# Replacements in a minibinder against a bacterial T9SS domain protein

The target was a bacterial T9SS C-terminal target domain-containing protein.

Target sequence: MLSVKPISENIPNEFQLYQNYPNPFNPSTEIKFSIPNDVHVNIRIYNLTGEEVLTLLDEDKTTGYYSIIFEGSNFASGVYFYKLEAGSFSDVKKMVLIK

Starting binder: DRDEFDELADRFFEILEALAKKGSPFSRRLAKYERPIEAVVEALDEAHRNAGADPEVRRKIYKKVEKALEKLEKAAKAQ

In silico complex, binder last:
């Protein structure tokens, strides 16, 4: 056992929304994001015309890196947006479902 | 084959990125290209469903994907 304490690097320095993987996807994809301080987080899914089709996440999160699965089985092939809102931070990315 | 599907899907996504890049609201920029985007999606769906088809059949389907992508690219450049 090494006497050296491991470096703690699991604390993100910034809010970030990552591009989903896989993309295109069928029928599921992973959406990752980072939260640098405790905050209420929501992730909403929108269709190509901007209508919300799902609230994927809507809860308080502590500092950390996170992953959530979007299950696309009940959605038509197409372009979708996922938007992260966390305090004053907001970002949006697109993803492509091809069944 | 898989590599061609992936290449065309990547090209589609790059076009979508370019169309959405300067935007808010993000959905309004892509919504004006709804029909050419849907055409690419439909062609990609067909390509995916026919991954096991004869090479000549698959080639014709990939030509449809390429043509749909070209129409979308032209629409994106007609500014």
């Amino acid at each position: 056992m090494l006497s050296v304490k491991p470096i703690s690097e699991n604390i993100p320095n910034e809010f970030q929304l990552y591009q989903n993987y896989p993309n295109p996807f069928n029928p599921s994809t992973e959406i990752k994001f980072s939260i640098p301080n405790d905050v209420h987080v929501n992730i909403r899914i929108y269709n190509l015309t901007g209508e919300e089709v799902l609230t994927l996440l809507d809860e308080d999160k502590t500092t950390g890196y996170y992953s959530i699965i979007f299950e696309g089985s009940n959605f038509a092939s197409g372009v979708y947006f996922y938007k992260l809102e966390a305090g004053s931070f907001s970002d949006v990315k697109k993803m492509v479902l091809i069944k | 084959d898989r590599d061609e599907f992936d290449e065309l899907a990547d090209r589609f996504f790059e076009i979508l990125e370019a169309l959405a890049k300067k935007g808010s609201p993000f959905s309004r920029r892509l919504a004006k290209y709804e029909r050419p985007i849907e055409a690419v999606v439909e062609a990609l769906d067909e390509a995916h469903r026919n991954a096991g088809a004869d090479p000549e059949v698959r080639r014709k389907i990939y030509k449809k994907v390429e043509k749909a992508l070209e129409k979308l690219e032209k629409a994106a450049k007609a500014q």

All structures and outcomes here were computed predictions, and none was tested experimentally.

## Step 1: L16M

Variant L16M had lower predicted affinity than the starting binder, which was the first template, meaning the best design so far. Leu16, in the binder's first helix, had rested against the target's Val79. With methionine there, the binder could not be placed reliably. The longer, more flexible side chain may have fitted this hydrophobic spot less snugly.

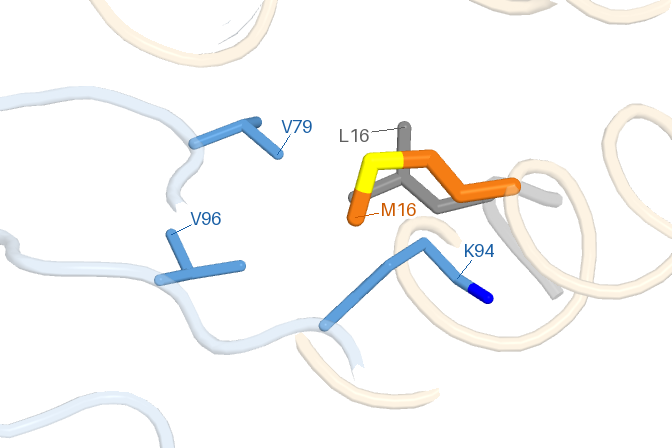
L16M beside target Val79, Lys94 and Val96, with the old side chain gray, the new one orange and target residues blue. Here and below, any dashes link polar atoms that lie close in one sampled model; the text follows the consensus of the predictions, so the two can differ.

## Step 2: E34N

Introduced into the binder's second helix, E34N was a setback for predicted binding. Both Glu34 and Asn34 lay against target Leu48. Elsewhere, binder Leu30 lost touch with target Lys94, while binder Glu17 gained packing against that lysine. Asparagine is shorter and a poorer helix former than glutamate, so it may have unsettled this stretch.

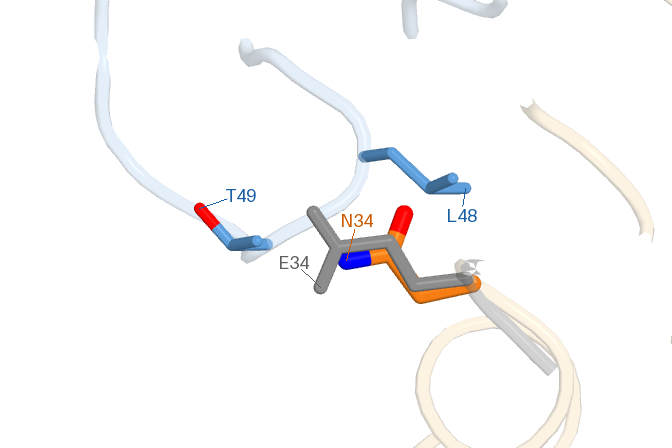
E34N with target Leu48 and Thr49.

## Step 3: E34P

With E34P installed, the design was predicted to be a far inferior binder. Where the glutamate had met target Leu48, proline left no trustworthy arrangement to inspect. Proline cannot donate a backbone hydrogen bond, and together with the asparagine result this suggested that the position needed a residue comfortable in a helix.

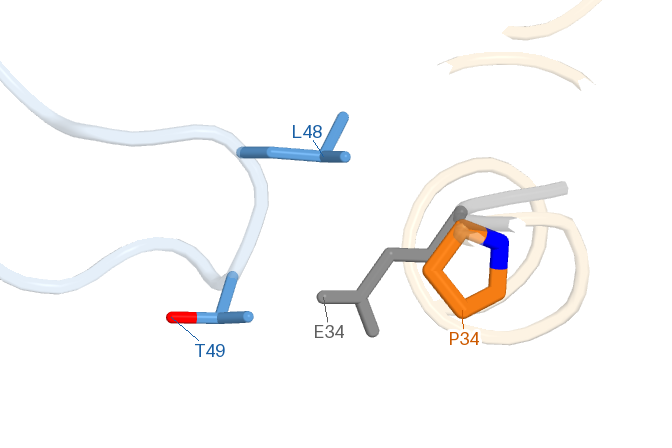
E34P with target Leu48 and Thr49.

## Step 4: F13K

Predicted affinity fell sharply for variant F13K. From the first helix, Phe13 had spread across target Gln19, Asn23, Lys94 and Val96, whereas the lysine variant found no well-defined docking. The replacement removed a broad aromatic surface and would have put a positive charge near Lys94, and either could have been costly.

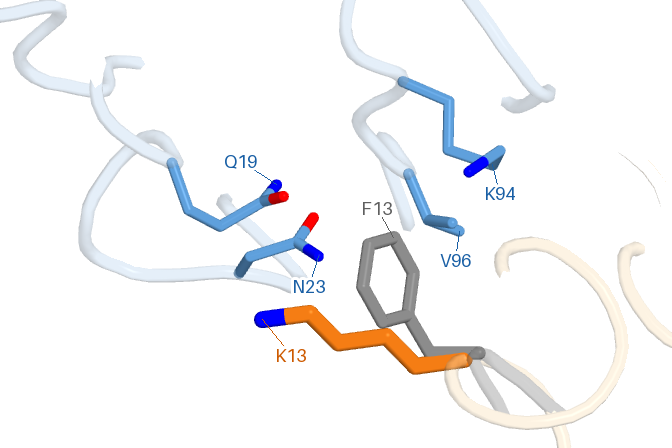
F13K, laid onto the earlier design's pose, with target Gln19, Asn23, Lys94 and Val96.

## Step 5: E38N

In the second helix, E38N improved predicted binding, and the variant became the template. Glu38 had made no lasting contact with the target, and Asn38 only grazed target Leu48. So faint a contact hardly explained the gain, although removing a charge near a hydrophobic side chain may have helped.

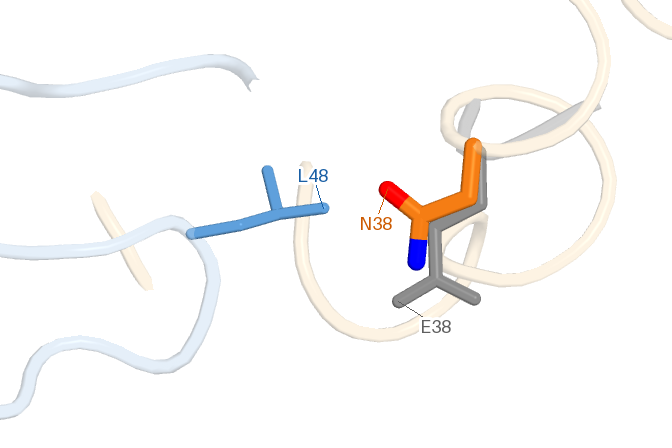
E38N with target Leu48.

## Step 6: L30I

With L30I in place, the design was expected to bind less well than the template. Leu30, in the second helix, had leaned on target Phe81 and Lys94; Ile30 kept Phe81 but met Leu48 instead of Lys94. The two side chains are the same size, so shape probably mattered, since isoleucine branches closer to the backbone.

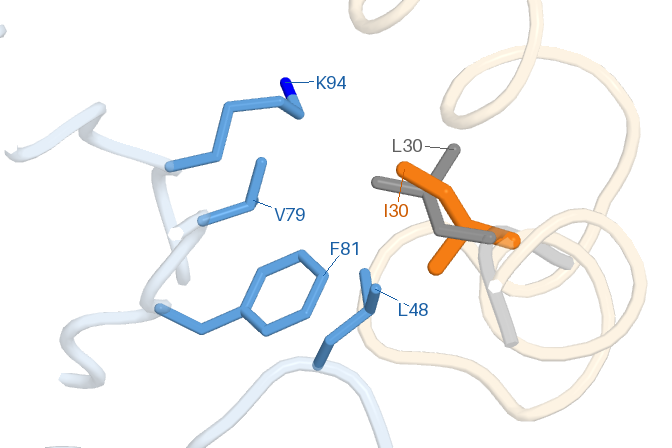
L30I with target Leu48, Val79, Phe81 and Lys94.

## Step 7: H48V

Variant H48V came out much lower in predicted affinity. His48, in the binder's second helix, had donated a hydrogen bond to the backbone of Lys99, the last residue of the target sequence. The valine variant had no dependable placement. Its short, nonpolar side chain could not make that bond, which plausibly loosened this end of the interface.

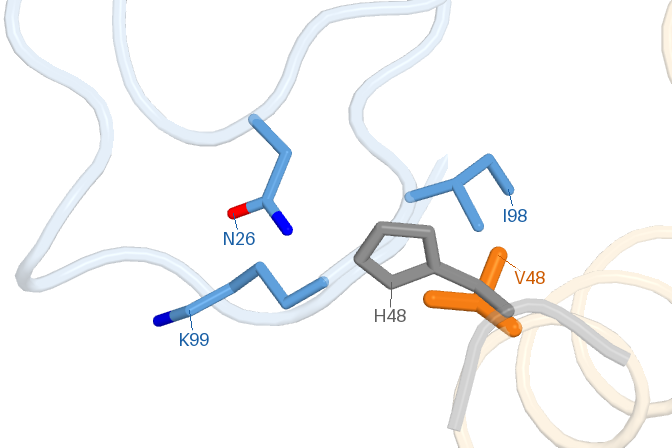
H48V with target Asn26, Ile98 and Lys99.

## Step 8: L30A

L30A was a major setback for predicted binding. The template's leucine had contacted target Phe81 and Lys94, and with alanine the position of the binder became uncertain. A lone methyl group presumably left a gap where leucine had covered the aromatic ring and the lysine's aliphatic stem.

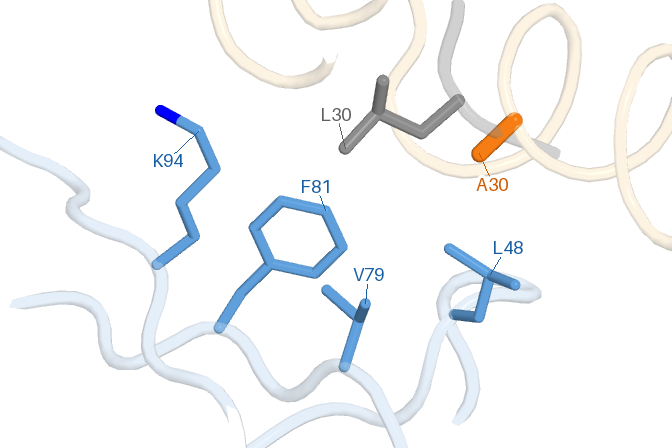
L30A with target Leu48, Val79, Phe81 and Lys94.

## Step 9: D45A

With D45A installed, the design was predicted to be a superior binder and took over as the template. Asp45, in the second helix, had hydrogen-bonded to target Ser77 and the Lys99 backbone, whereas Ala45 merely brushed Ser77, Ile98 and Lys99. Binder His48, however, gained a hydrogen bond to target Asn26 and packing against Ile98. The small side chain may have let the histidine settle better, while sparing the cost of stripping water from a carboxylate.

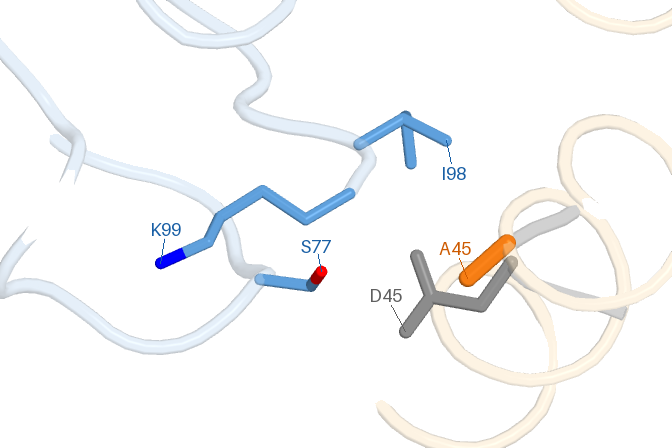
D45A with target Ser77, Ile98 and Lys99.

## Step 10: P25D

Variant P25D had higher predicted affinity and was carried forward as the template. Neither proline nor aspartate, in the loop just before the binder's second helix, touched the target consistently, so contacts did not account for the result. Aspartate often stabilizes the start of a helix, and might have done so here.

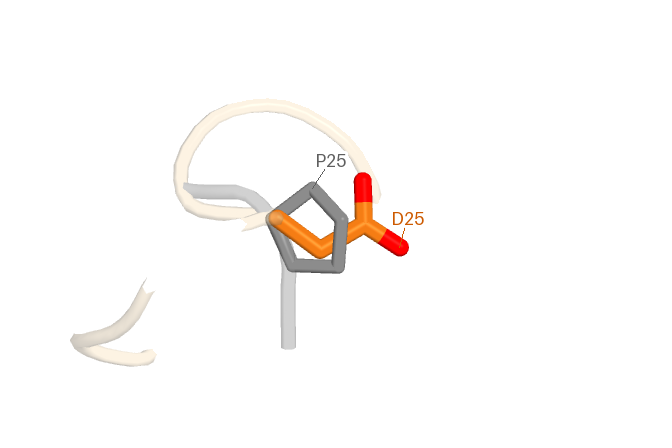
P25D, with no target residue close enough to be drawn.

## Step 11: L30F

Introduced into this template, L30F set predicted binding back severely. Phe30 touched the same target residues as Leu30 now did: Leu48, Phe81 and Lys94. Around it, binder Ala20 left Lys94, Phe26 left Tyr46 and Ser27 left Phe81, although Phe13 gained target Asn23. The ring may have crowded its neighbors away. With smaller, differently branched and larger side chains all faring worse, the site seemed to suit leucine's particular shape.

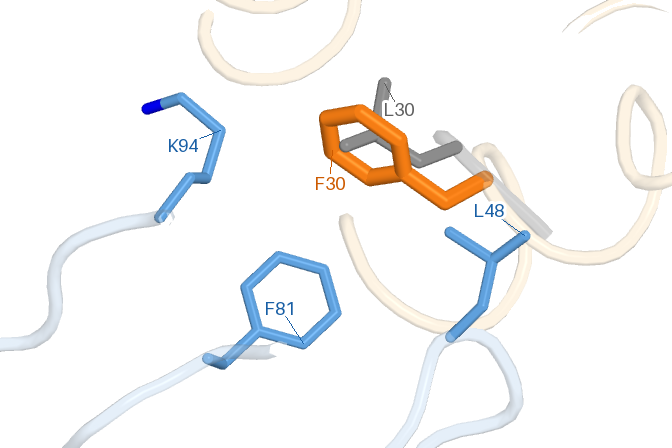
L30F with target Leu48, Phe81 and Lys94.

## Step 12: E17D

With E17D installed, the design was modelled as a weaker binder. Glu17, in the first helix, had both lain along target Lys94 and formed a salt bridge with it; Asp17 kept only the salt bridge. Binder Phe13 shifted from target Gln19 and Lys94 toward Asn23 and Pro24, and binder Leu16 lost target Val79. Charge alone was apparently insufficient, and glutamate's extra methylene probably let the pair form without displacing the helix.

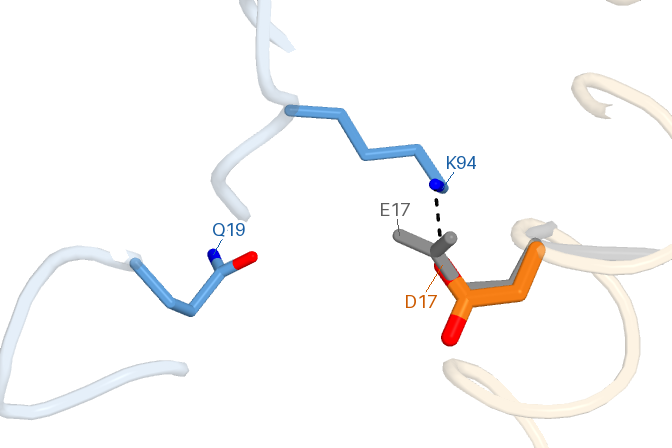
E17D with target Gln19 and Lys94.

## Step 13: L16M

Variant L16M, made this time on the current template, had far lower predicted affinity. Leu16 by now contacted both target Val79 and Lys94, and methionine again left the docking unresolved. Seeing a loss in two backgrounds strengthened the inference that this spot preferred a compact, branched side chain.

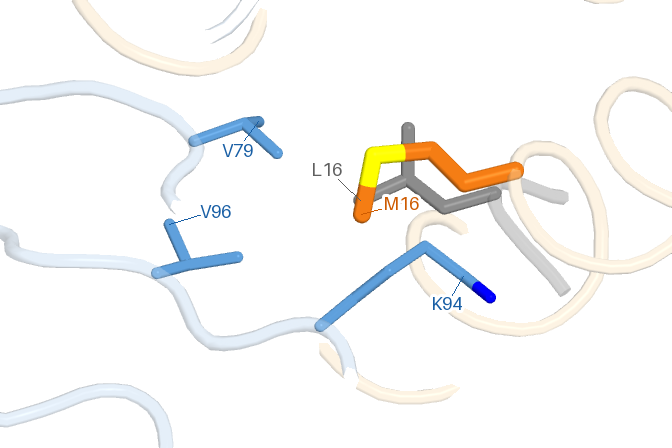
L16M in the later template, with target Val79, Lys94 and Val96.

## Step 14: F5Y

F5Y, near the start of the first helix, was a large setback for predicted binding. Phe5 had only skimmed target Pro24 and Ile98, and Tyr5 held no contact steadily. Farther off, binder Phe26 lost target Tyr46 and binder Ser27 lost Phe81, while Phe13 picked up Asn23. The added hydroxyl may have shifted the binder's seating, but such slight local contacts did not explain the size of the loss.

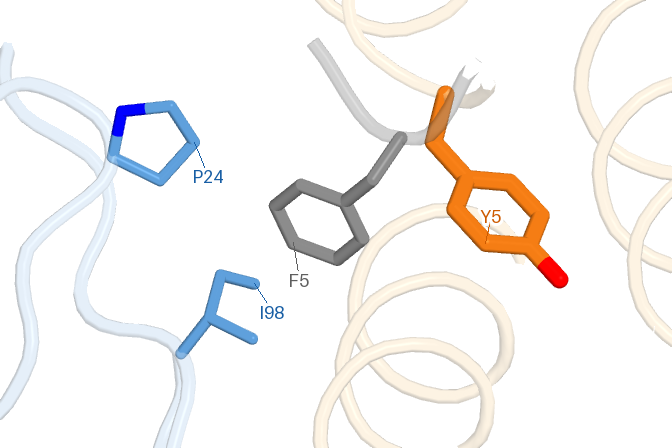
F5Y with target Pro24 and Ile98.

## Step 15: A45D

With A45D restoring the original aspartate, the design was predicted to bind far less well. In place of alanine's light touches, Asp45 regained its hydrogen bonds to target Ser77 and the Lys99 backbone. Binder His48 switched from target Asn26 to that same backbone, and binder Arg49 lost its own bond there. Binder Phe26 also left target Tyr46. As in step 9, the aspartate's hydrogen bonds seemed to come at the expense of a better arrangement of its neighbors.

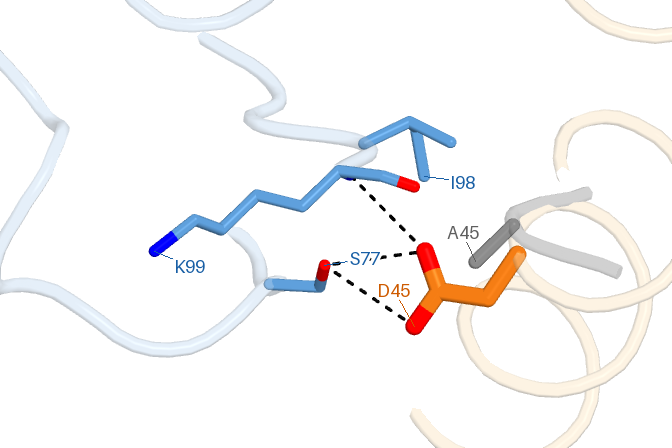
A45D with target Ser77, Ile98 and Lys99.

## Step 16: S27M

Variant S27M showed lower predicted affinity than the template. Early in the second helix, Ser27 had touched target Phe81, and Met27 extended to Tyr46 and Val92 as well. Binder Phe5 and Phe26 also gained contacts, but Phe13 lost target Val96, Leu16 lost Val79 and Ala20 lost Lys94. The extra bulk may have tipped the first helix away from the target's strands, costing more than the new packing returned.

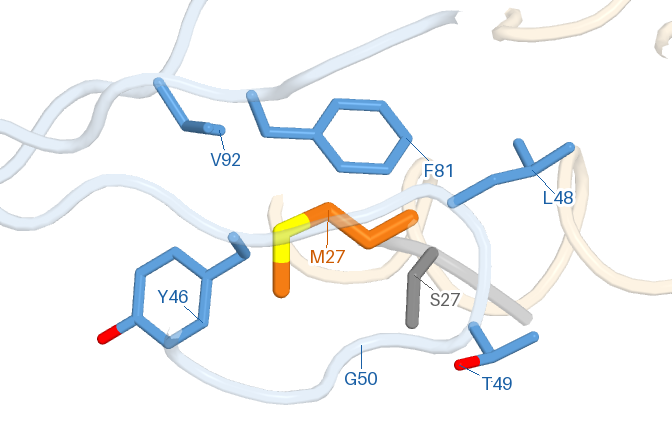
S27M with target Tyr46, Phe81, Val92 and nearby residues.

## Step 17: F26M

Introduced at the start of the second helix, F26M was a heavy setback for predicted binding. Phe26 had nestled against target Tyr46, Phe81 and Val92, while Met26 kept Phe81 and otherwise reached only Lys94. Binder Phe12 and Leu16 both lost target Val79, and Ala20 lost Lys94. A rigid ring probably suited this aromatic patch better than a flexible chain and helped hold the rest of the binder in register.

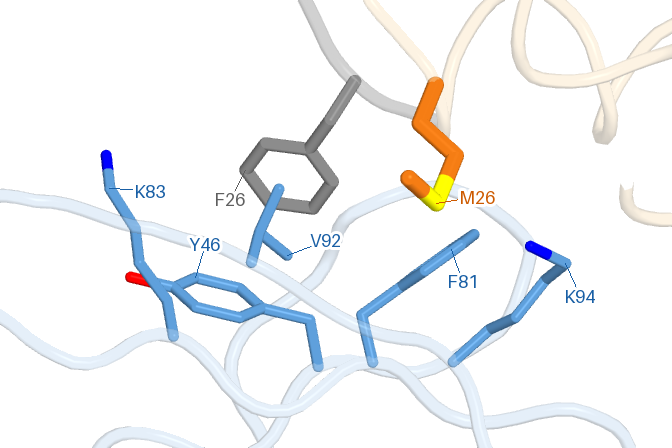
F26M with target Tyr46, Phe81, Lys83, Val92 and Lys94.

## The final design

The best design was the template from step 10, carrying E38N, D45A and P25D. It was predicted to bind far better than the starting binder, and its interface was modelled with confidence.

Final binder: DRDEFDELADRFFEILEALAKKGSDFSRRLAKYERPINAVVEALAEAHRNAGADPEVRRKIYKKVEKALEKLEKAAKAQ

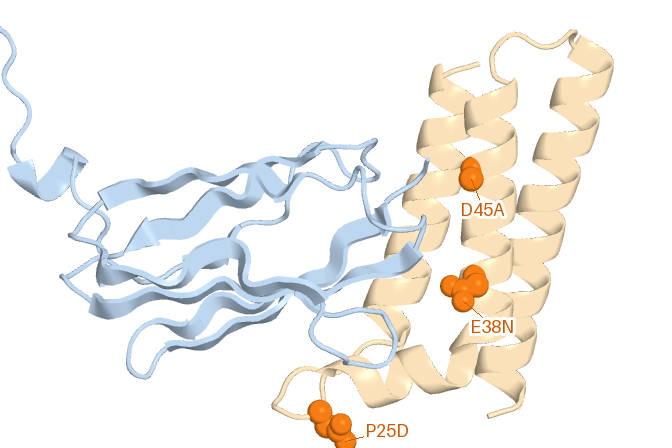
The whole final complex, with the target pale blue, the binder pale orange and the side chains that differ from the start as orange spheres.

## What this target wants from a binder

The predictions favored closely fitted hydrophobic side chains over the target's strands. On the binder, that meant Phe13 against Val96, Lys94 and Gln19, Leu16 against Val79 and Lys94, Phe26 against Tyr46, Phe81 and Val92, and Leu30 against Leu48, Phe81 and Lys94. Target Lys94 served both as a packing surface and as a charge partner, and binder Glu17 suited it better than the shorter aspartate. Binder Ala9, Phe12, Ile37, Val41 and Leu44 also contributed packing, but were never varied.

Near the target's C-terminus, the predictions favored a small, uncharged alanine at binder position 45, with His48 hydrogen-bonding to target Asn26 and Arg49 to the Lys99 backbone. At the margins they preferred Phe5, Asp25 and Asn38 in the binder, for reasons the contacts left unclear.

They disfavored methionine at binder positions 16 and 26, lysine at 13, valine at 48, extra bulk at 27, every tested departure from leucine at 30, and poor helix formers at 34. Additional packing or hydrogen bonds from one side chain brought no predicted benefit when other binder residues lost their hold on the target.